# Designing a nanobody against a DUF7673 family protein

Target, a DUF7673 family protein from Gammaproteobacteria: ADPIEQDDTQWQRTRAAREAAGLPALVRLFEVAQTHGGQAATVRRFLLGLYNGHAWPMNLNDLRGLDGSTQADVLAVLAMDMSPRREIHHYVAGAEALLRTWGQRRTKKR

Starting nanobody, numbered sequentially along its chain: DVQLQASGGGSVQAGGSLRLSCVASQNLPDNVLMGWYRQVPGSQRERVALILGDVTDYAGSVEGRFTISRDNAKNSIYLQMNNLKPEDSAVYYCRAQLDRDYWGQGTQVTVSS

Predicted structure:
Amino acid sequence: ADPIEQDDTQWQRTRAAREAAGLPALVRLFEVAQTHGGQAATVRRFLLGLYNGHAWPMNLNDLRGLDGSTQADVLAVLAMDMSPRREIHHYVAGAEALLRTWGQRRTKKR
Amino acid sequence: DVQLQASGGGSVQAGGSLRLSCVASQNLPDNVLMGWYRQVPGSQRERVALILGDVTDYAGSVEGRFTISRDNAKNSIYLQMNNLKPEDSAVYYCRAQLDRDYWGQGTQVTVSS
Repeated sequence: ADPIEQDDTQWQRTRAAREAAGLPALVRLFEVAQTHGGQAATVRRFLLGLYNGHAWPMNLNDLRGLDGSTQADVLAVLAMDMSPRREIHHYVAGAEALLRTWGQRRTKKR
Repeated sequence: DVQLQASGGGSVQAGGSLRLSCVASQNLPDNVLMGWYRQVPGSQRERVALILGDVTDYAGSVEGRFTISRDNAKNSIYLQMNNLKPEDSAVYYCRAQLDRDYWGQGTQVTVSS
């Protein structure tokens, strides 16, 4: 096989694998973000940072407070979002409305 | 306004199978997150299975035994439940997340020893 064609195929498999892991992880993170638990606020800040990092920058040290499974989901979403097909708020219906609500609460507190 | 109608619950012996159905009142695009949750009296409703287009996610307690699927032509999602255990007994609710959460009315699953 042509080495250039093999390299493109490998990149396509890598991107597909990142989406396969990243989309379920993103779904789980949106579920966590909608809870009242201690991790919810950190996950909301993470998702807001991906949505609009200029308006809502994220302190990465805060991720240390997440449990191991949530940390794994964060990493999977980051891997997907480094070469994304879409912005994170376009993968799931209603996600932008949630993000805007969470961002308004943070703006009010400042 | 979206309405969800859940059905397919019933009583079954441990090791048996059931298939739950959830029919939406209108066509929902593939980027609408849908899923199944379950609740026993006195407990919080827990996630069972989610579907977003072709992407699925399962609670660890049901992985390998339950399969969620979606049929857009019928505006439906399904939950195939195999190798049922008494701890799977609950009211099962389907959910669709759009501008807000829409929930079905629930269908009872009872698994006896």

All structures here, and the effect of every swap, come from computational prediction rather than measurement.

## The CDR1 and CDR3 loops

Q: The binder's D30, in CDR1, has no stable contact with the target. Should D30E be expected to bind worse than the starting design?

A: No, it is predicted to bind better and becomes the working design. The longer E30 reaches target A93, which may explain the gain. The pose also shifts: binder N31 moves its hydrogen bond from the backbone of target A93 to that of G94, and binder L33 trades target V27 for E31.

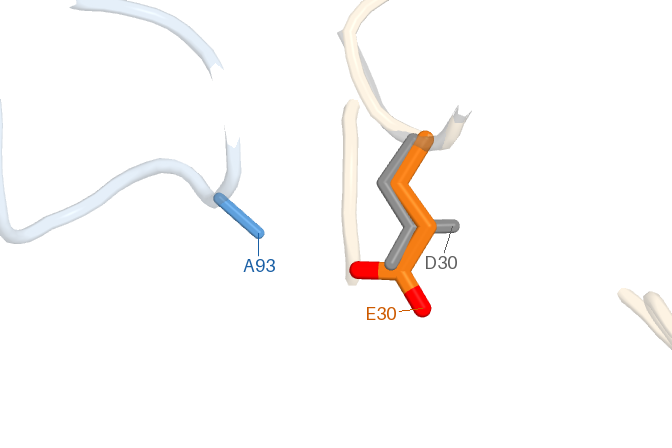
D30E near target A93, with the old binder overlaid on the new pose; old side chains are gray, new ones orange and target residues blue. These views use one predicted model apiece and draw its polar contacts as dashes; some don't hold up in repeat predictions, and the text doesn't count them.

Q: Binder Q97, in CDR3, lies against target E31 and Q34 and hydrogen-bonds to the E31 backbone. Is it true that Q97I is predicted to bind more poorly?

A: Yes, far more poorly, and it is dropped. Isoleucine cannot make that side-chain hydrogen bond and only grazes target Q34, A93 and L98. The pose shifts and binder N31 leaves target G94, suggesting that Q97 helps position this design.

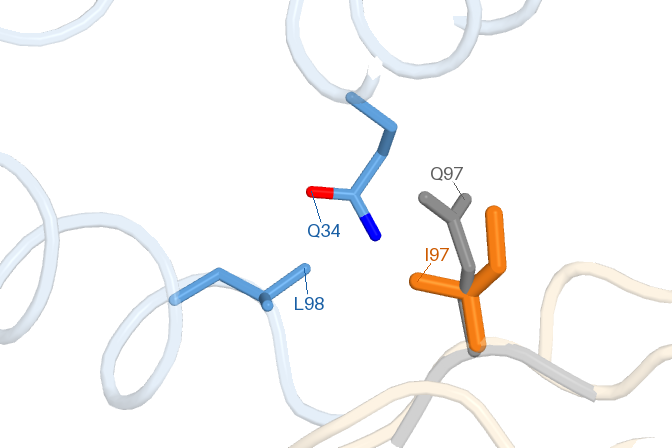
Q97I near target Q34 and L98, with the old binder overlaid on the new pose.

## CDR2 and the target helix around V27

Q: Binder D57, in CDR2, rests on target P24, V27 and R28 and forms a salt bridge with R28. What happens to predicted binding with D57F?

A: It falls sharply, and no reliable pose emerges. Phenylalanine cannot pair with arginine's charge as aspartate does, which is the likely cost. D57 stays.

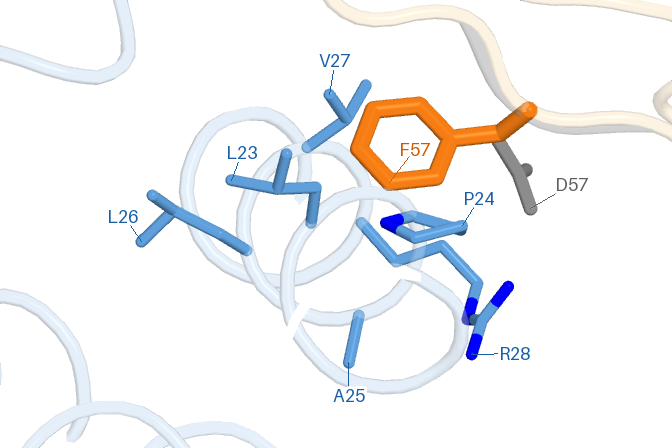
D57F placed on the earlier pose, beside target residues L23 through R28.

Q: Binder L33, in CDR1, contacts target F30 and E31, while binder L52, in CDR2, contacts target V27, F30 and V92. Do L33G and L52Y together improve predicted binding?

A: No, they are a large regression, with no dependable pose, and neither is kept. Glycine removes a packing side chain, and tyrosine brings a hydroxyl to a nonpolar patch. Either or both could be responsible.

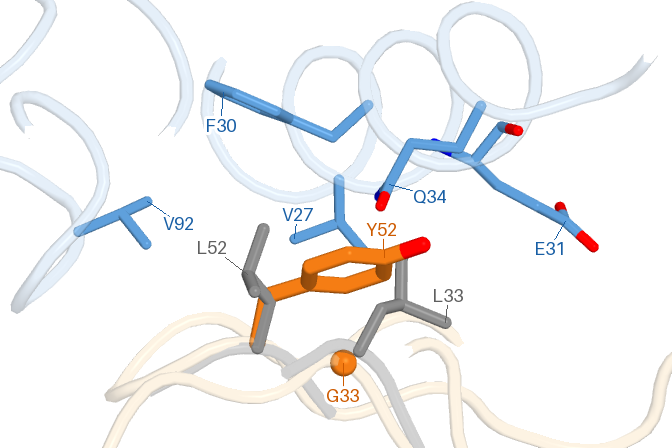
L33G and L52Y placed on the earlier pose, with target V27, F30, E31, Q34 and V92.

Q: Binder T56, in CDR2, only brushes target P24. Does T56V lose predicted affinity?

A: Yes, a great deal, so T56 stays. Valine brushes P24 just as lightly, so the local contacts do not explain the loss. The pose does shift, returning binder N31 to target A93 and binder L33 to target V27, much as in the starting design.

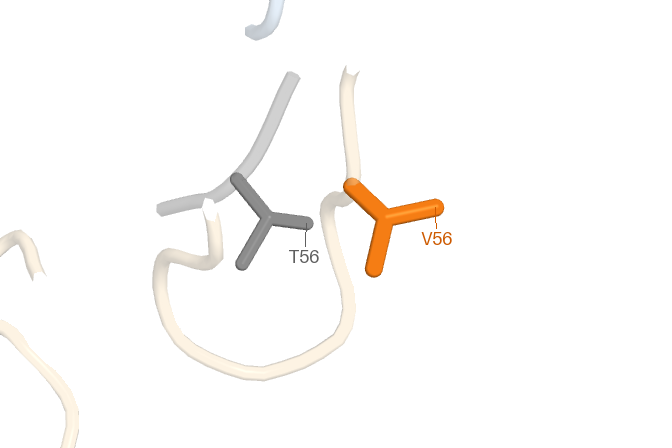
T56V, with no target residue close enough to draw.

Q: Binder L52 sits on target V27, F30 and V92, and binder Q97 hydrogen-bonds to the target's E31 backbone. Should L52F with Q97I be expected to bind worse than the working design?

A: No, the pair is predicted to bind better, and both swaps are carried forward. F52 keeps leucine's partners and extends to target A95 and L98, while I97 rests on target E31 and Q34. Binder N31 loses its hydrogen bond to target G94. Since Q97I alone fared badly, F52 makes the difference between those two variants, perhaps by filling the nonpolar patch more fully. L52F alone is untested.

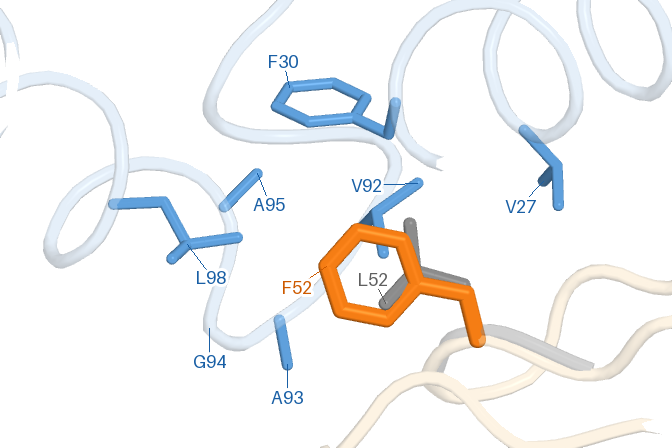
L52F among target V27, F30, V92, A93, G94, A95 and L98.

## Around target R28, E31 and Q34

Q: Binder L33 lies against target F30 and E31. Would a colleague be right to expect L33D to bind more poorly?

A: Yes, predicted binding is far poorer and the pose becomes uncertain, so L33 stays. Aspartate would put a negative charge beside both an aromatic ring and another acid, probably sacrificing packing while adding repulsion.

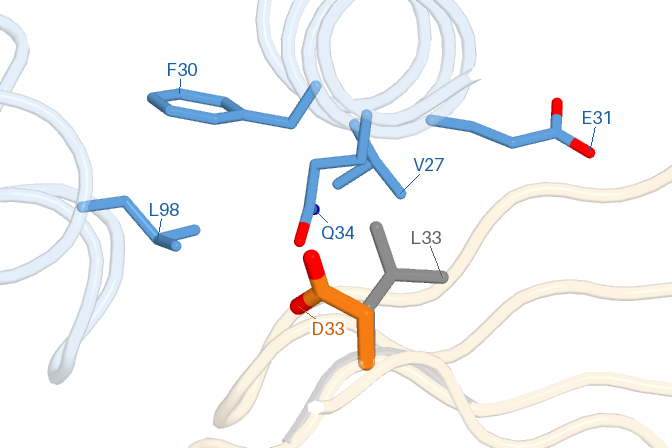
L33D placed on the earlier pose, with target V27, F30, E31, Q34 and L98.

Q: The binder's own L98, in CDR3, makes no consistent target contact. What does L98T do to predicted binding?

A: It likely stays put, and the working design is unchanged. Threonine only skims target Q34, so this position seems to contribute little.

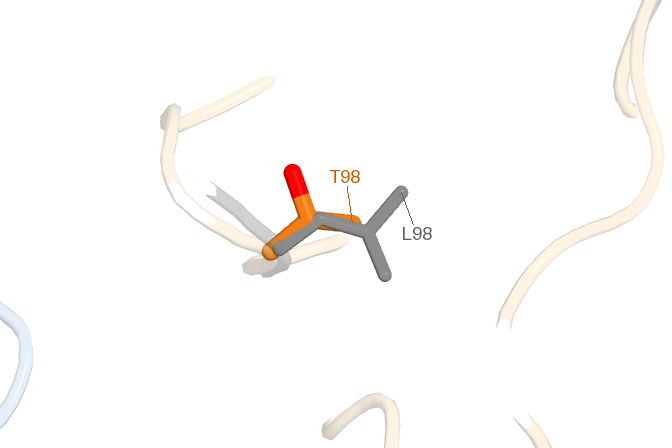
The binder's L98T swap, with no target residue close enough to draw.

Q: Binder D57 both packs against the target's helix and pairs with its R28. Is D57M a predicted improvement?

A: No, it is a large regression and is set aside. Methionine still touches target P24, V27 and R28, but the salt bridge is gone and binder L50 loses contact with R28. A new salt bridge from binder R47 to target E31 does not compensate. Together with D57F, this suggests that packing cannot replace the negative charge.

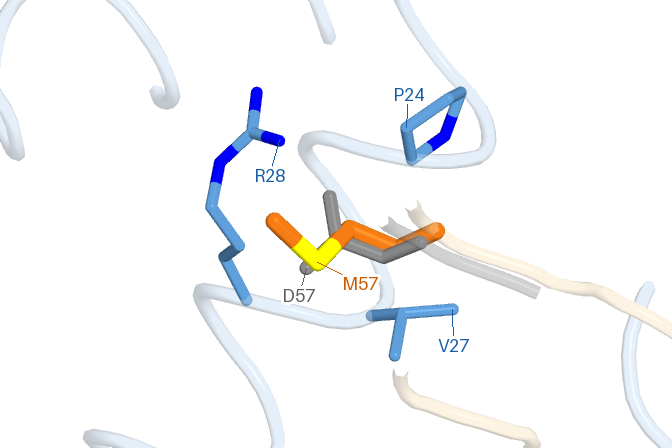
D57M beside target P24, V27 and R28.

Q: Binder R95, in CDR3, forms a salt bridge with target E31. Does R95Q lose affinity in the prediction?

A: Yes, heavily, and no trustworthy pose remains. Glutamine is polar but shorter and uncharged, so the missing charge pair is the probable cause. R95 is retained.

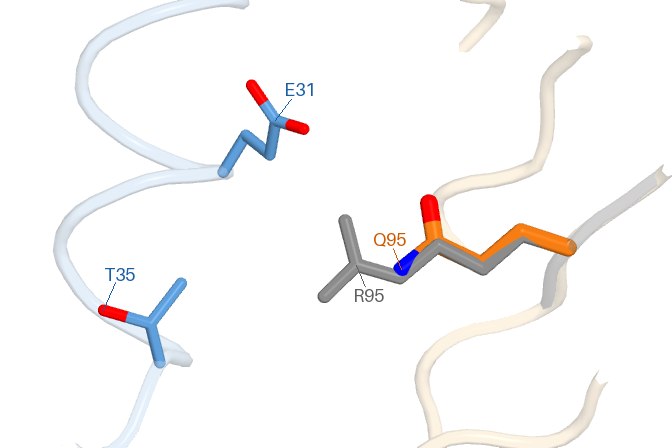
R95Q placed on the earlier pose, with target E31 and T35.

Q: Binder V32, in CDR1, has no lasting contact with the target. Should V32A be expected to bind worse?

A: No, its predicted binding is about the same, and the working design keeps V32. Alanine makes no steady contact either, so trimming this side chain apparently costs the interface little.

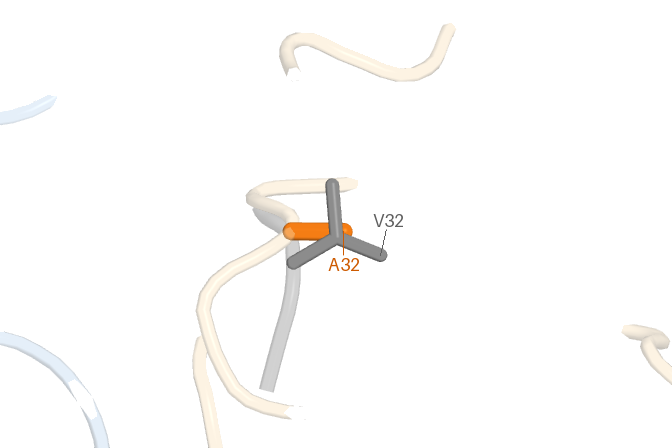
V32A, with no target residue close enough to draw.

## The nonpolar patch at target V92 and its edges

Q: Binder F52 covers target V27, F30, V92, A95 and L98. Is it true that F52H is predicted to bind more poorly?

A: Yes, much more poorly, with no reliable pose, and F52 stays. Histidine keeps a ring but is smaller and more polar. The patch probably needs a hydrophobic partner, which a ring alone does not guarantee.

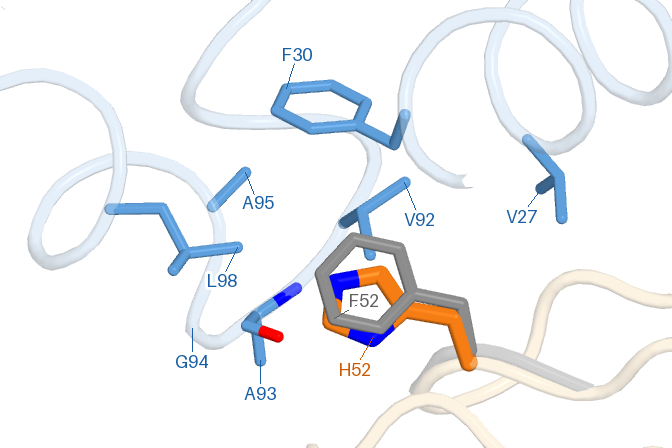
F52H placed on the earlier pose, with target V27, F30, V92, A93, G94, A95 and L98.

Q: Binder G53, in CDR2, lightly touches target V92 and A93. What happens to predicted binding with G53W?

A: It drops steeply, leaving no credible pose, and the swap is discarded. There may be no room for tryptophan so close to the target's loop, or CDR2 may need glycine's backbone flexibility.

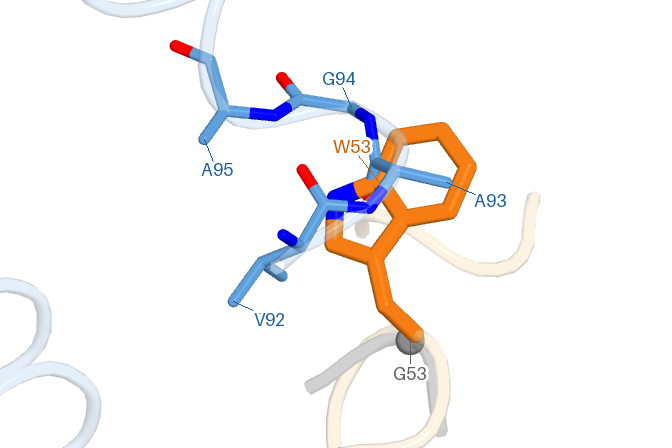
G53W placed on the earlier pose, with target V92, A93, G94 and A95.

Q: Binder V55, in CDR2, nestles against target L23, V27 and V92. Does V55L improve predicted binding?

A: Yes, it is an improvement and joins the working design. Leucine meets the same residues, and its extra reach may fit them more snugly. Binder N31 also regains its hydrogen bond to the backbone of target G94.

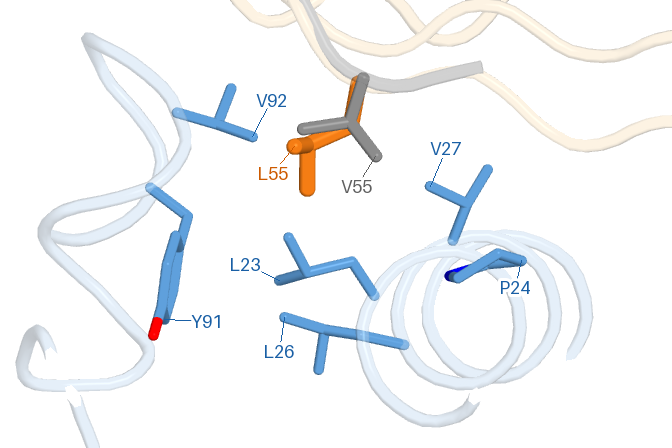
V55L among target L23, P24, L26, V27, Y91 and V92.

Q: Binder I97 rests on target E31 and Q34. Does I97P lose predicted affinity?

A: Yes, affinity is predicted to fall, so I97 stays. Proline keeps the Q34 contact but loses E31, and binder N31 comes away from target G94, although binder F52 picks up target A95. The compact, rigid proline may cover less surface and alter how CDR3 sits.

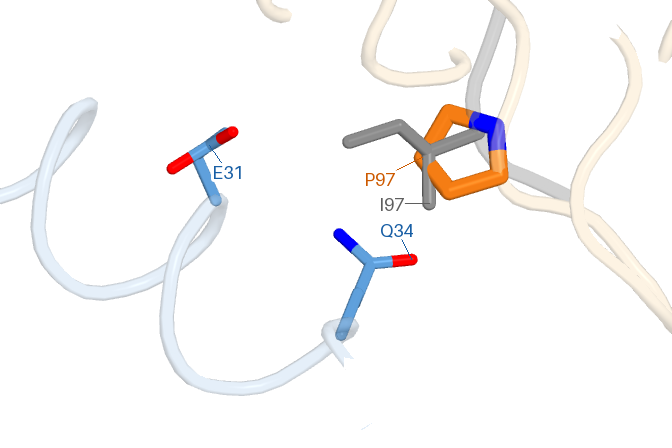
I97P beside target E31 and Q34.

Q: In the working design, binder F52 presses against target V27, F30 and V92. Should F52V be expected to bind worse?

A: Yes, far worse, with no convincing pose, and it is not kept. Valine is hydrophobic but probably too short to span the patch that leucine and phenylalanine both reach.

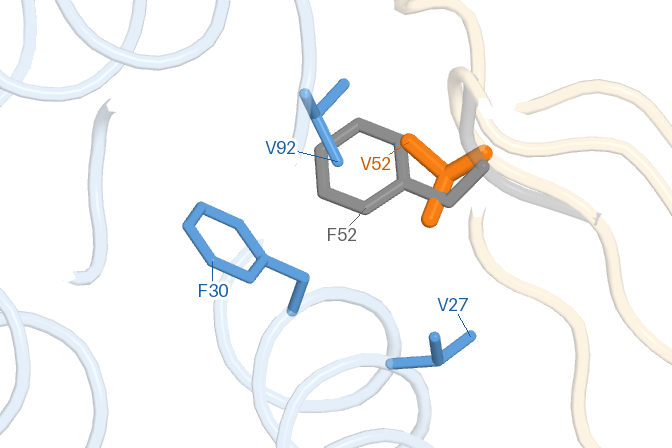
F52V placed on the earlier pose, with target V27, F30 and V92.

Q: Binder E30 contacts target A93, and binder F52 contacts target V27, F30 and V92. Is it true that restoring both starting residues, with E30D and F52L, weakens predicted binding?

A: No, predicted binding is comparable, and the working design stands. L52 keeps the same partners, while D30 only grazes target V92 and A93. Binder L50 loses target R28, and binder I97 loses target E31. With L55 and I97 present, the E30 and F52 pair seems dispensable, so a swap's value can depend on the rest of the sequence.

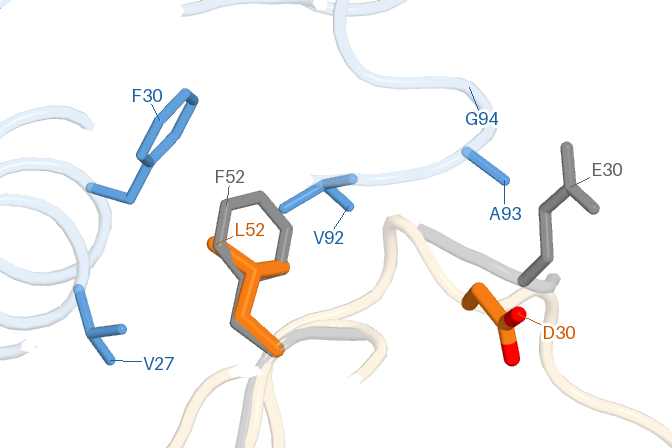
E30D and F52L with target V27, F30, V92, A93 and G94.

## The interface as a whole

The best design carries D30E, L52F, V55L and Q97I. It is predicted to bind far better than the start, with a confidently modelled interface.

Final sequence: DVQLQASGGGSVQAGGSLRLSCVASQNLPENVLMGWYRQVPGSQRERVALIFGDLTDYAGSVEGRFTISRDNAKNSIYLQMNNLKPEDSAVYYCRAILDRDYWGQGTQVTVSS

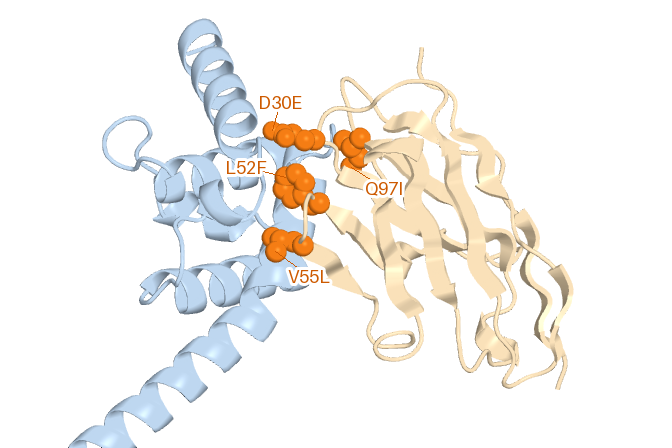
The final complex, with the target pale blue, the binder pale orange and side chains that differ from the start as orange spheres.

The predictions favor a binder that covers the target's nonpolar L23, V27, F30 and V92 with well-sized hydrophobic side chains. That means phenylalanine or leucine at binder position 52 and leucine at 55, supported by L33 and L50. They also favor two charge pairs: binder D57 with target R28, and binder R95 with target E31, which also takes a hydrogen bond from binder Y37.

At the edges, the favored design has E30 against target A93, N31 bonded to the target's G94 backbone, and I97 against target E31 and Q34, though isoleucine's value depends on the accompanying swaps. Binder positions 32 and 98 tolerate the swaps tried.

The predictions argue against neutralizing binder D57 or R95, and against a short or polar residue at 52, an acid at 33, great bulk at 53 or proline at 97. They also favor keeping T56, even though it has so little contact with the target.